Mutational analysis of a minibinder against a DUF1905 domain-containing protein

The target is a DUF1905 domain-containing protein from Hymenobacter.

Target sequence: MTPEHTFDAPLELDAETGGVFVLIPFSVEETYGVRGLLPVQATIDGFPYRGSLSPMGDGHHALLVQKQIRNAIGKSWSQSVHVTLSRDTEERTVNVPEELAMALDRAGLRQRFDALSFTHRKEFAQGIERAKKSETRARRVQDALDRIASGRKP

Starting minibinder sequence: MTEAERRALARAEAIAARAARRGELSRRQRRLPRRLFRRVRRGGFPRAFFAVVLFLDQNIDGFNERELFQ

Co-folded model of the target and the binder:
């Protein structure tokens, strides 16, 4: 059973970048033996979020709170959020977006895509799946086809 | 910097460069990462590198920080 952590934390602003995050109130290194990034499944005020805890360099980690999440929960920096999170260990399958699958089939490249490593297949698929703008998704589908056809990596 | 940190920085640079080539970053959005990358190379890992992560998350559609530490 994967441990679950629950806490309240304020949204912190990095003024230079405009990015927003929460500080993790426990030591990831002591809890998990990990100094680097820790993949997590989380909720932020109940909004589901599959992300990672990023190292801050002072022994602490932070969780990015994306603009999409902030908009969905109606909060901004300095406000507090309720966080639940647990370590995410399920990264073995690649969900291929329908538009990528269709484009690969039409271009005759599906077999070449399937022959790529798990990491490369994941990078192509997730880059398209996670893009919210249809224009971005279309560009990334075409870029993926071009790179796969030429044997280039993502 | 450690080898892992160098790899993470190189991947961050590649992601930003790819976004710029794809026209996904404005002129202003391209200027900040150059400064941040320089700061990291001058001994700012991991604090300055977290600013890089925040920049990429804020400005790159579909960015996942896991990409930096594969």
């Amino acid at each position: 059973m994967t441990p679950e952590h629950t806490f309240d934390a304020p949204l912190e602003l990095d003024a230079e970048t405009g990015g927003v995050f929460v500080l993790i109130p426990f030591s990831v290194e002591e809890t998990y033996g990990v100094r680097g990034l820790l993949p997590v499944q989380a909720t932020i005020d109940g909004f589901p979020y599959r992300g990672s805890l990023s190292p801050m360099g002072d022994g602490h980690h932070a969780l990015l709170v994306q603009k999409q999440i902030r908009n969905a929960i109606g909060k901004s920096w300095s406000q507090s959020v309720h966080v639940t999170l647990s370590r995410d260990t399920e990264e073995r399958t690649v969900n291929v977006p329908e538009e990528l699958a269709m484009a690969l089939d039409r271009a005759g490249l599906r077999q070449r895509f399937d022959a790529l490593s798990f990491t490369h297949r994941k990078e192509f698929a997730q880059g398209i799946e996670r893009a919210k703008k249809s224009e971005t998704r279309a560009r990334r589908v075409q870029d993926a086809l071009d790179r796969i056809a030429s044997g280039r990596k993502p | 910097m450690t080898e892992a940190e160098r790899r993470a920085l190189a991947r961050a640079e590649a992601i930003a460069a790819r976004a710029a080539r794809r026209g996904e970053l404005s002129r202003r959005q391209r200027r900040l990462p150059r400064r941040l990358f320089r700061r990291v190379r001058r001994g700012g890992f991991p604090r300055a590198f977290f600013a890089v992560v925040l920049f990429l998350d804020q400005n790159i559609d579909g960015f996942n920080e896991r990409e930096l530490f594969q």

Every structure and binding outcome described here is a computational prediction rather than a measurement.

The first candidate carries E3R, which reverses the charge of Glu3, a residue in the binder's first helix with no stable target contact. The mutation is predicted to make binding superior to that of the starting design, and this candidate becomes the baseline. Arg3 has no stable contact either, so the benefit is presumably indirect. Elsewhere, binder Asp57 trades a hydrogen bond to target Gln66 for one to the backbone of target Lys67, binder Gln58 gains one to target Arg70, and binder Arg66 loses its bonds to the target backbone.

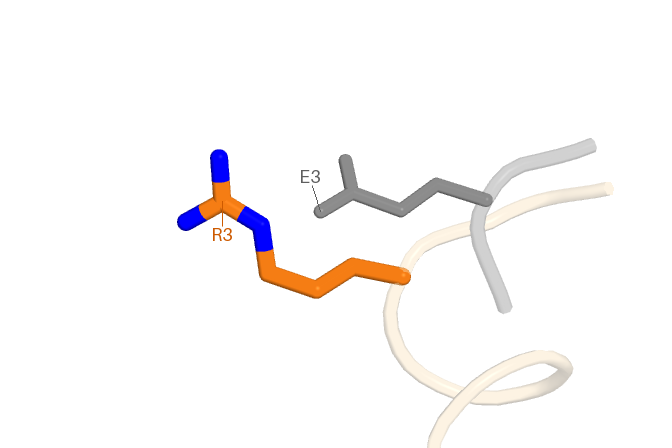
E3R, with the old side chain gray and the new one orange; target residues, otherwise blue, are too distant to be drawn. Dashes in these pictures mark polar contacts in a single prediction; a bond that most other predictions lack is treated as absent in the text.

R47H+L54F alters the third helix, where Arg47 forms a salt bridge with target Asp14 and rests on target Met56, and Leu54 lies against target Asp14, Thr17, Gly19 and Phe21. Compared with the baseline, its predicted binding is far worse, and the pair is dropped. The binder cannot be placed reliably on the target, so there are no contacts to show which mutation is responsible.

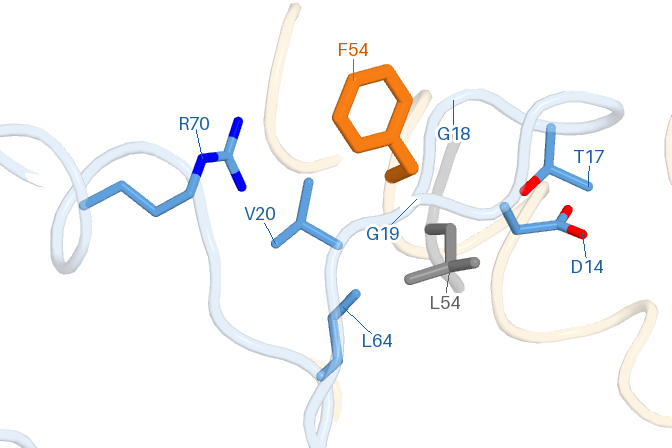
L54F among target Asp14, Thr17, Gly19 and Leu64.

F55L removes an aromatic ring from the third helix, where Phe55 leans on target Thr17. If this mutation is made, binding is expected to be comparable, and the baseline stands. Leu55 keeps the same contact, and binder Phe50 additionally reaches target Leu64. An aliphatic side chain apparently serves as well as a ring here.

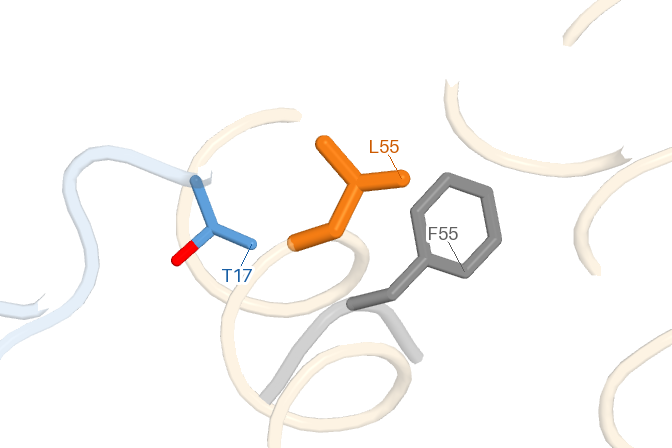
F55L beside target Thr17.

A51Q lengthens Ala51, a third-helix residue that only grazes target Thr17. The mutation is predicted to make the binder far superior to the baseline and is carried forward. Gln51 hydrogen-bonds to target Asp14 and Glu16, probably because its amide can donate to acidic groups that a methyl group cannot engage. Binder Phe50 also gains contact with target Leu64 and binder Arg66 recovers its bond to the backbone of target Gly51, while binder Leu54 leaves target Thr17.

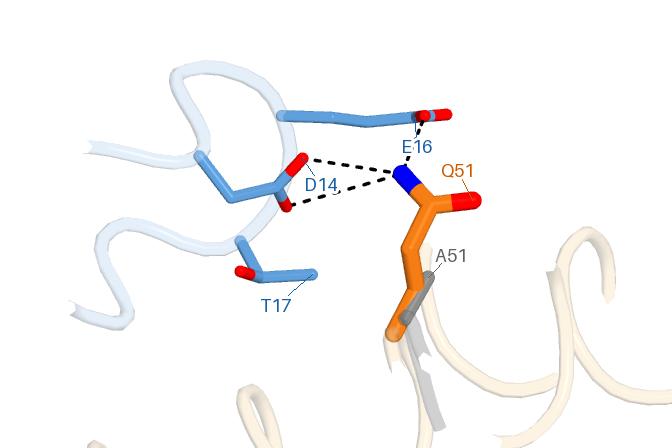
A51Q with target Asp14, Glu16 and Thr17.

R47E reverses the charge of binder Arg47, which in the new baseline lies against target Met56. Set against that baseline, the variant's computed binding is worse, and it is not kept. Glu47 still rests on the methionine, so lost contacts do not explain the result. A plausible cause is repulsion from nearby target Asp14, the arginine's earlier salt-bridge partner.

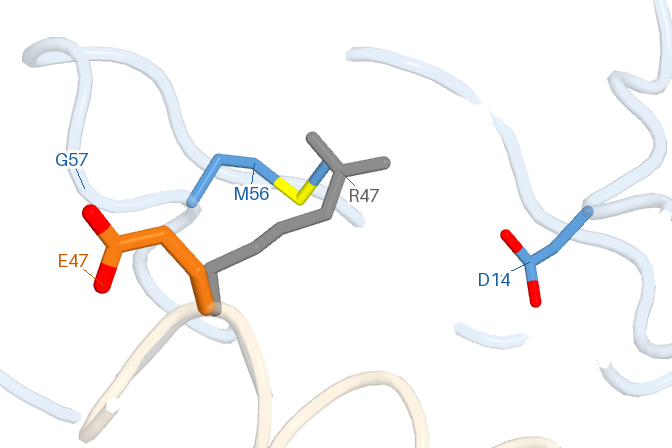
R47E near target Asp14, Met56 and Gly57.

R47T replaces the same arginine on target Met56 with a short, branched residue. With this change, binding is expected to be far poorer, so Arg47 stays. Thr47 hydrogen-bonds to the methionine's backbone but no longer packs against it. Together with the glutamate result, this suggests that the position benefits from a long side chain, preferably a positive one.

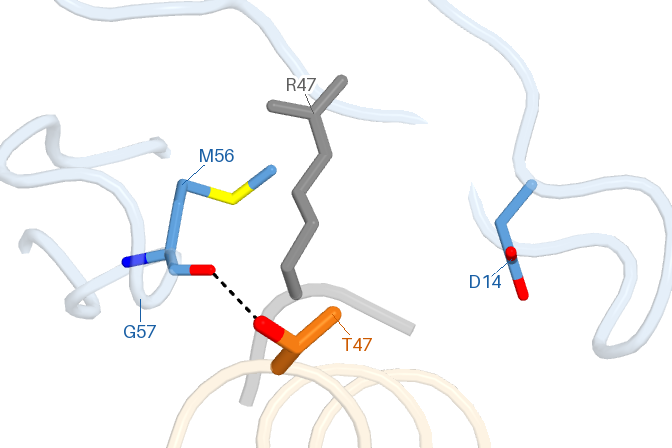
R47T near target Asp14, Met56 and Gly57.

R39E reverses the charge of Arg39 in the second helix, which forms a salt bridge with target Glu16. In predicted binding, the mutation leaves the binder on par with the baseline, and it is not adopted. Glu39 has no lasting target contact. The bridge seems dispensable, perhaps because binder Arg35 and Gln51 also engage that glutamate.

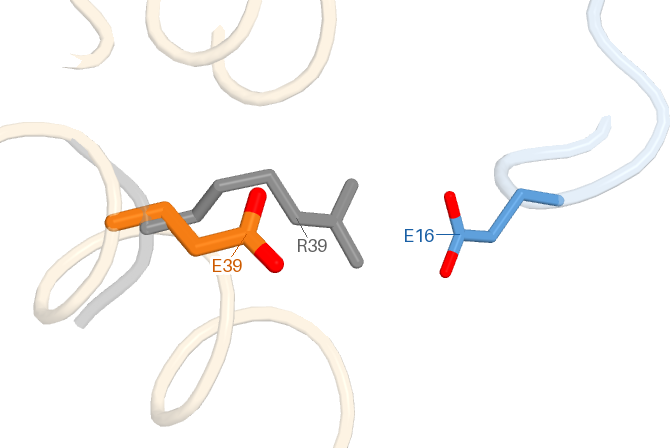
R39E with target Glu16.

F50L changes Phe50 in the third helix, whose ring sits among target Phe21, Ser54, Met56, Ala62 and Leu64. Measured against the baseline only in the model, the variant's binding is judged far worse, and it is discarded. Leu50 loses target Phe21 and Leu64, and binder Arg66 loses its bond to target Gly51. Leucine is hydrophobic but probably too small to span this largely nonpolar patch.

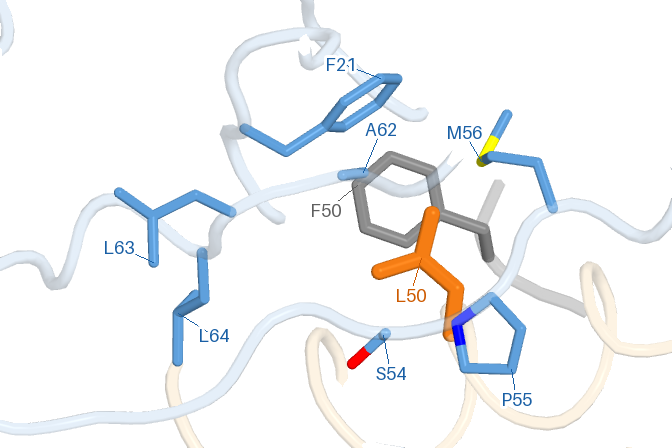
F50L among target Phe21, Ser54, Met56, Ala62 and Leu64.

R39L+Q58E replaces binder Arg39, the partner of target Glu16, and third-helix Gln58. The glutamine touches target Gly18 and hydrogen-bonds to target Arg70 and, through its own backbone, to target Lys67. If both mutations are made, predicted binding is comparable, and neither is kept. Leu39 gives up the salt bridge, while Glu58 forms one with target Arg70, retains the other contacts and adds target Gly19. Since losing the bridge at position 39 was neutral before, the new charge pair probably offers little over the hydrogen bond it replaces.

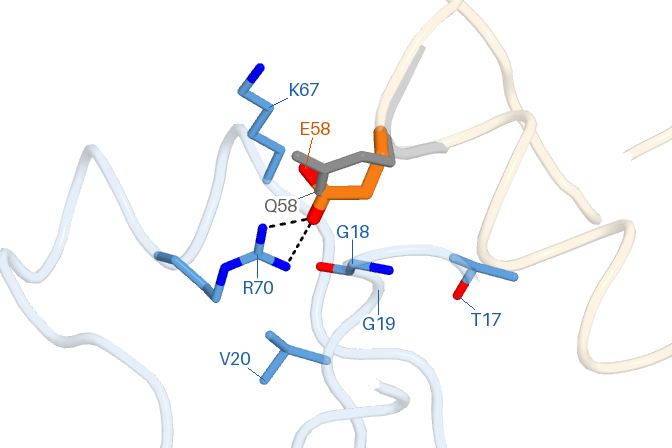
Q58E near target Gly18, Gly19, Lys67 and Arg70, with the old binder laid onto the new pose.

F50W enlarges the binder ring that lies on the target patch around Phe21, Met56 and Leu64. The mutation is predicted to make binding far inferior to the baseline and is rejected. Trp50 touches the same residues as phenylalanine, but its neighbors shift. Binder Pro46 and Arg47 lose target Pro55 and Met56, respectively, and binder Asp57 switches its hydrogen bond from target Lys67 to Gln66. Although binder Val53 and Leu54 gain some packing, the bulkier indole seems to disturb the seating of the helix.

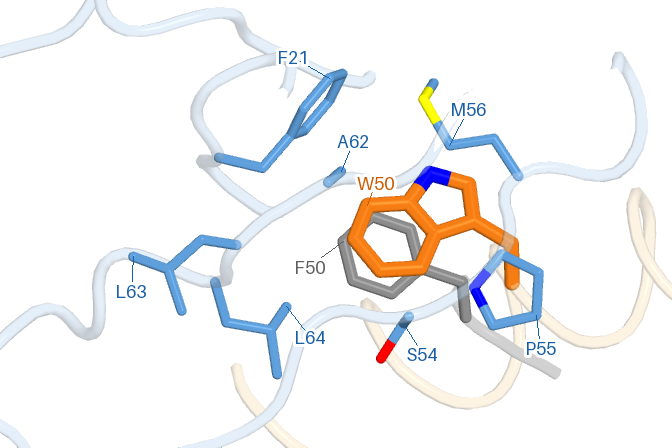
F50W among target Phe21, Ser54, Pro55, Met56 and Leu64.

R28E reverses a charge in the second helix, where Arg28 has no persistent target contact. In comparison with the baseline, the variant's computed binding is equivalent, and the baseline is unchanged. Glu28 finds no partner either, which likely explains why its charge matters little.

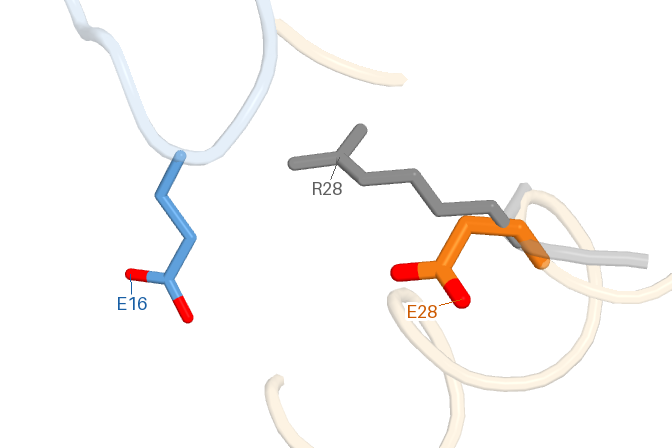
R28E with target Glu16.

F55S puts a small polar residue in place of binder Phe55, which covers target Thr17. If it is made, binding is expected to be poorer, so Phe55 remains. Ser55 only brushes the threonine, and binder Phe50 and Arg66 lose their packing on target Leu64 and bond to target Gly51, respectively. Binder Arg21 and Arg22 approach target arginines, with Arg22 also pairing with target Asp143. Given that leucine was tolerated, position 55 appears to need hydrophobic bulk.

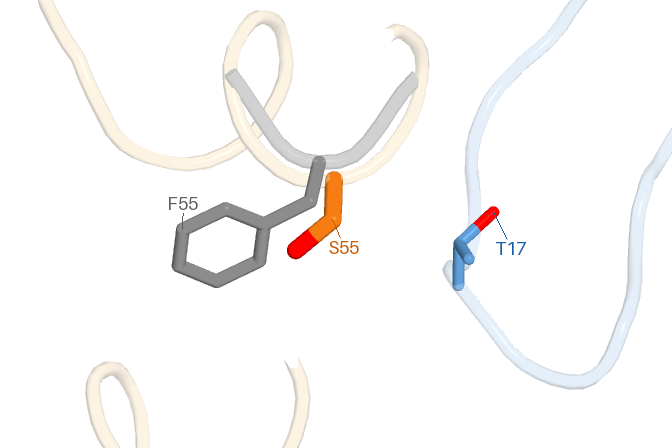
F55S beside target Thr17, with the old binder laid onto the new pose.

F50M+R66Y changes both the binder ring on the nonpolar patch and Arg66 in the binder's C-terminal loop. The arginine pairs with target Asp88, bonds to the backbone of target Val40 and Gly51, and lies against target Arg50 despite their like charges. The pair is predicted to make the binder far inferior to the baseline and is dropped. Met50 retains only target Phe21 and Ser54, while Tyr66 exchanges the polar network for packing against target Pro39 and Arg92. Either loss could matter, and their effects cannot be separated.

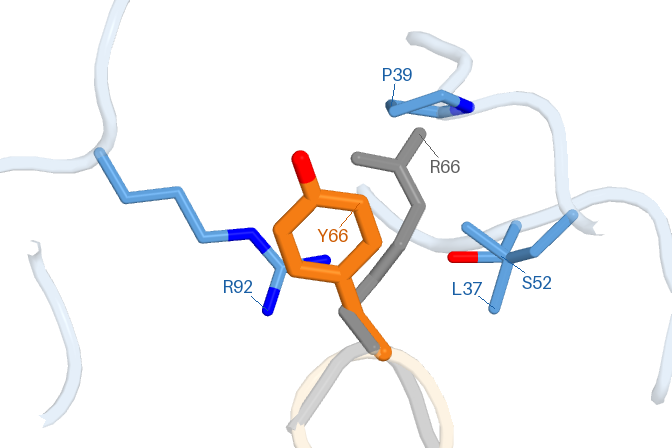
R66Y near target Leu37, Pro39, Ser52 and Arg92, with the old binder laid onto the new pose.

L54F, now on its own, enlarges binder Leu54, which fits against target Asp14, Gly19 and Phe21. Relative to the baseline, its modelled binding is far worse, and leucine is retained. Phe54 adds target Thr17 and Leu64, but binder Phe55 and Phe50 lose those same partners, and binder Asp57 loses its bond to target Lys67. The first helix also picks up a hydrogen bond and some like-charge approaches. The ring probably crowds a site sized for leucine and displaces its neighbors.

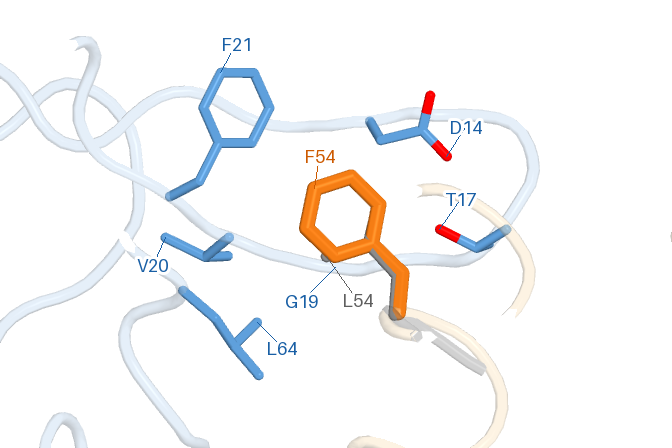
L54F among target Asp14, Thr17, Gly19, Phe21 and Leu64, with the old binder laid onto the new pose.

F50V places a short, branched side chain where binder Phe50 spans target Phe21, Ser54, Met56, Ala62 and Leu64. With this mutation, binding is expected to be far poorer, and it is not kept. Val50 reaches only target Met56, and extra packing by binder Gln51 on target Asp14 and Thr17 does not compensate. As smaller and larger replacements both fare badly, the patch appears to select for the size and shape of phenylalanine.

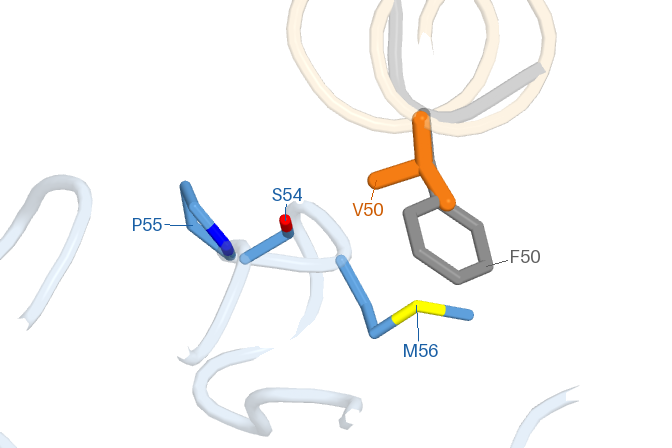
F50V near target Ser54, Pro55 and Met56, with the old binder laid onto the new pose.

P33A+N59Y replaces Pro33 in the second helix, which has no stable target contact, and Asn59 in the third, which only skims target Thr17. Together the mutations are predicted to make binding superior to the baseline, and both are carried forward. Tyr59 lies against that threonine and hydrogen-bonds to its backbone, while Ala33 stays out of contact. The tyrosine may extend the interface and the removal of proline may steady the helix, but neither is tested alone.

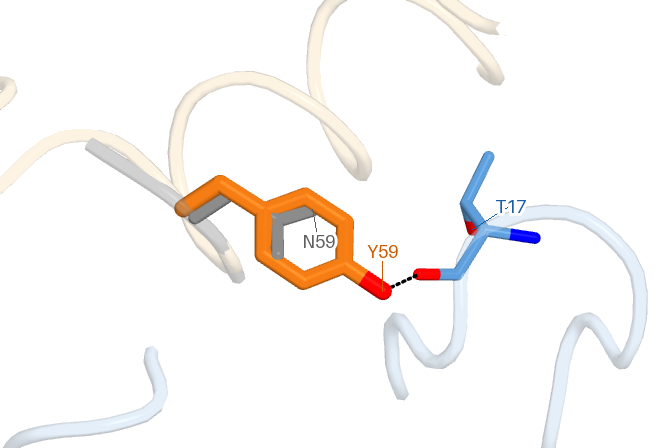
N59Y beside target Thr17.

R30E+F69Y alters second-helix Arg30, which has no regular target partner, and Phe69 in the binder's C-terminal loop, which rests on target Leu37. Against the new baseline, the variant's predicted binding is equivalent, and it is not adopted. Glu30 remains unengaged and Tyr69 keeps the leucine contact, suggesting that the ring does the packing and the hydroxyl adds little.

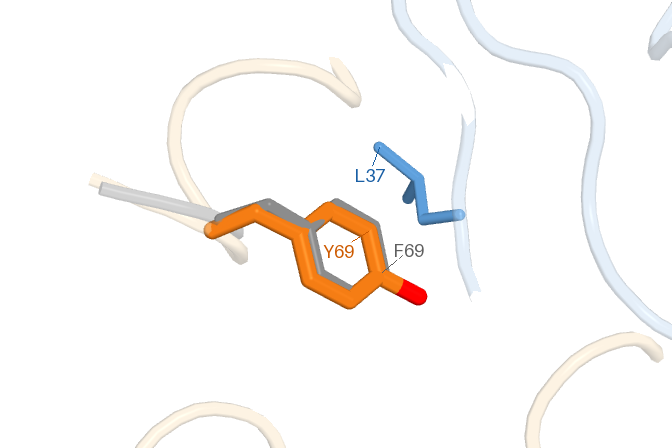
F69Y, from R30E+F69Y, beside target Leu37, with the old binder laid onto the new pose.

A10R+F69Y combines the same change beside target Leu37 with a mutation of first-helix Ala10, which makes no sustained target contact. If both are made, binding is expected to be comparable, and the baseline stands. Arg10 finds no partner, Tyr69 again rests on the leucine, and binder Arg66 gains packing against target Gly51. Adding a charge away from the interface seems to matter little here.

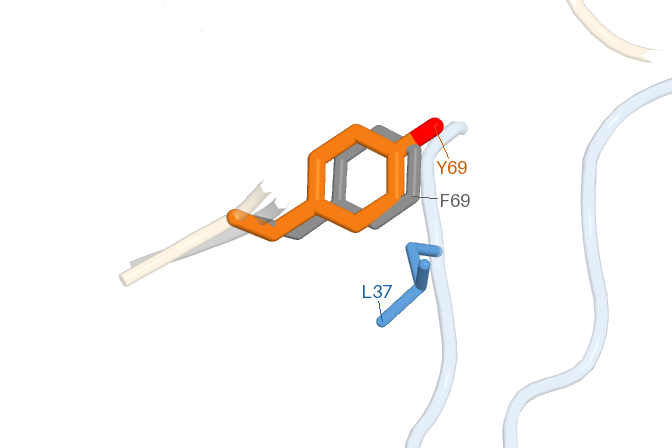
F69Y, from A10R+F69Y, beside target Leu37, with the old binder laid onto the new pose.

E65W replaces Glu65 in the binder's C-terminal loop, which both touches and hydrogen-bonds to target Tyr49. The mutation is predicted to make the binder inferior to the baseline and is set aside. Trp65 still bonds to the tyrosine and spreads over target Gly51, Ser52 and Leu64, but binder Arg66 loses its bond to the backbone of that glycine. The indole may intrude on space that the arginine uses.

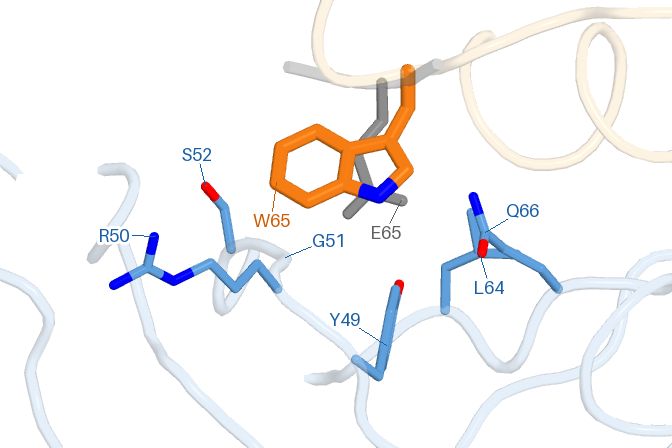
E65W among target Tyr49, Gly51, Ser52 and Leu64.

The best design overall is E3R+P33A+A51Q+N59Y. Its predicted binding is far better than that of the starting design, and its interface is modelled with confidence.

Final sequence: MTRAERRALARAEAIAARAARRGELSRRQRRLARRLFRRVRRGGFPRAFFQVVLFLDQYIDGFNERELFQ

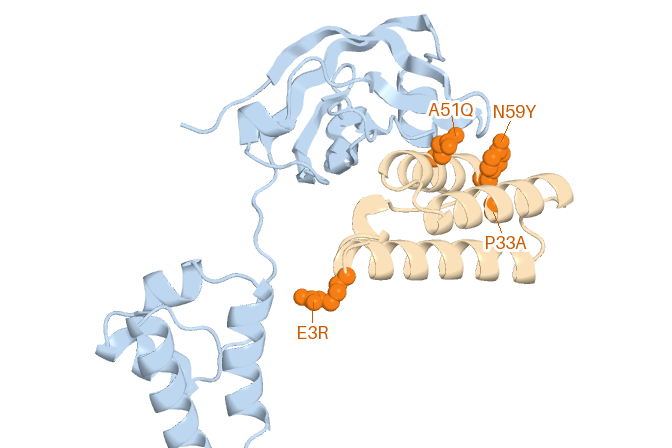
The final complex, with the target pale blue, the binder pale orange and the side chains of E3R+P33A+A51Q+N59Y as orange spheres.

The predictions favor a binder whose third helix carries the interface with closely fitted hydrophobic residues: phenylalanine at position 50, on the target patch around Phe21, Met56 and Leu64, and leucine at 54, over target Gly19 and Phe21. Beside this core they favor a hydrogen-bond donor such as glutamine at 51 for target Asp14 and Glu16, a long positive side chain at 47 along target Met56, and hydrophobic bulk at 55 against target Thr17. Tyrosine at 59 with alanine at 33 is favored as a pair, and arginine at 3 helps without a direct contact. In the binder's loop, the preferred design keeps Glu65 on target Tyr49 and Arg66 bonded to target Asp88 and the nearby backbone.

The changes to avoid, by these predictions, are a smaller or larger residue at binder position 50, phenylalanine at 54, an acidic or short residue at 47, serine at 55 and tryptophan at 65. Added contacts tend not to help when they cost neighboring residues theirs. The substitutions tried at binder positions 10, 28, 30, 39, 58 and 69, several only in pairs, leave predicted binding about the same.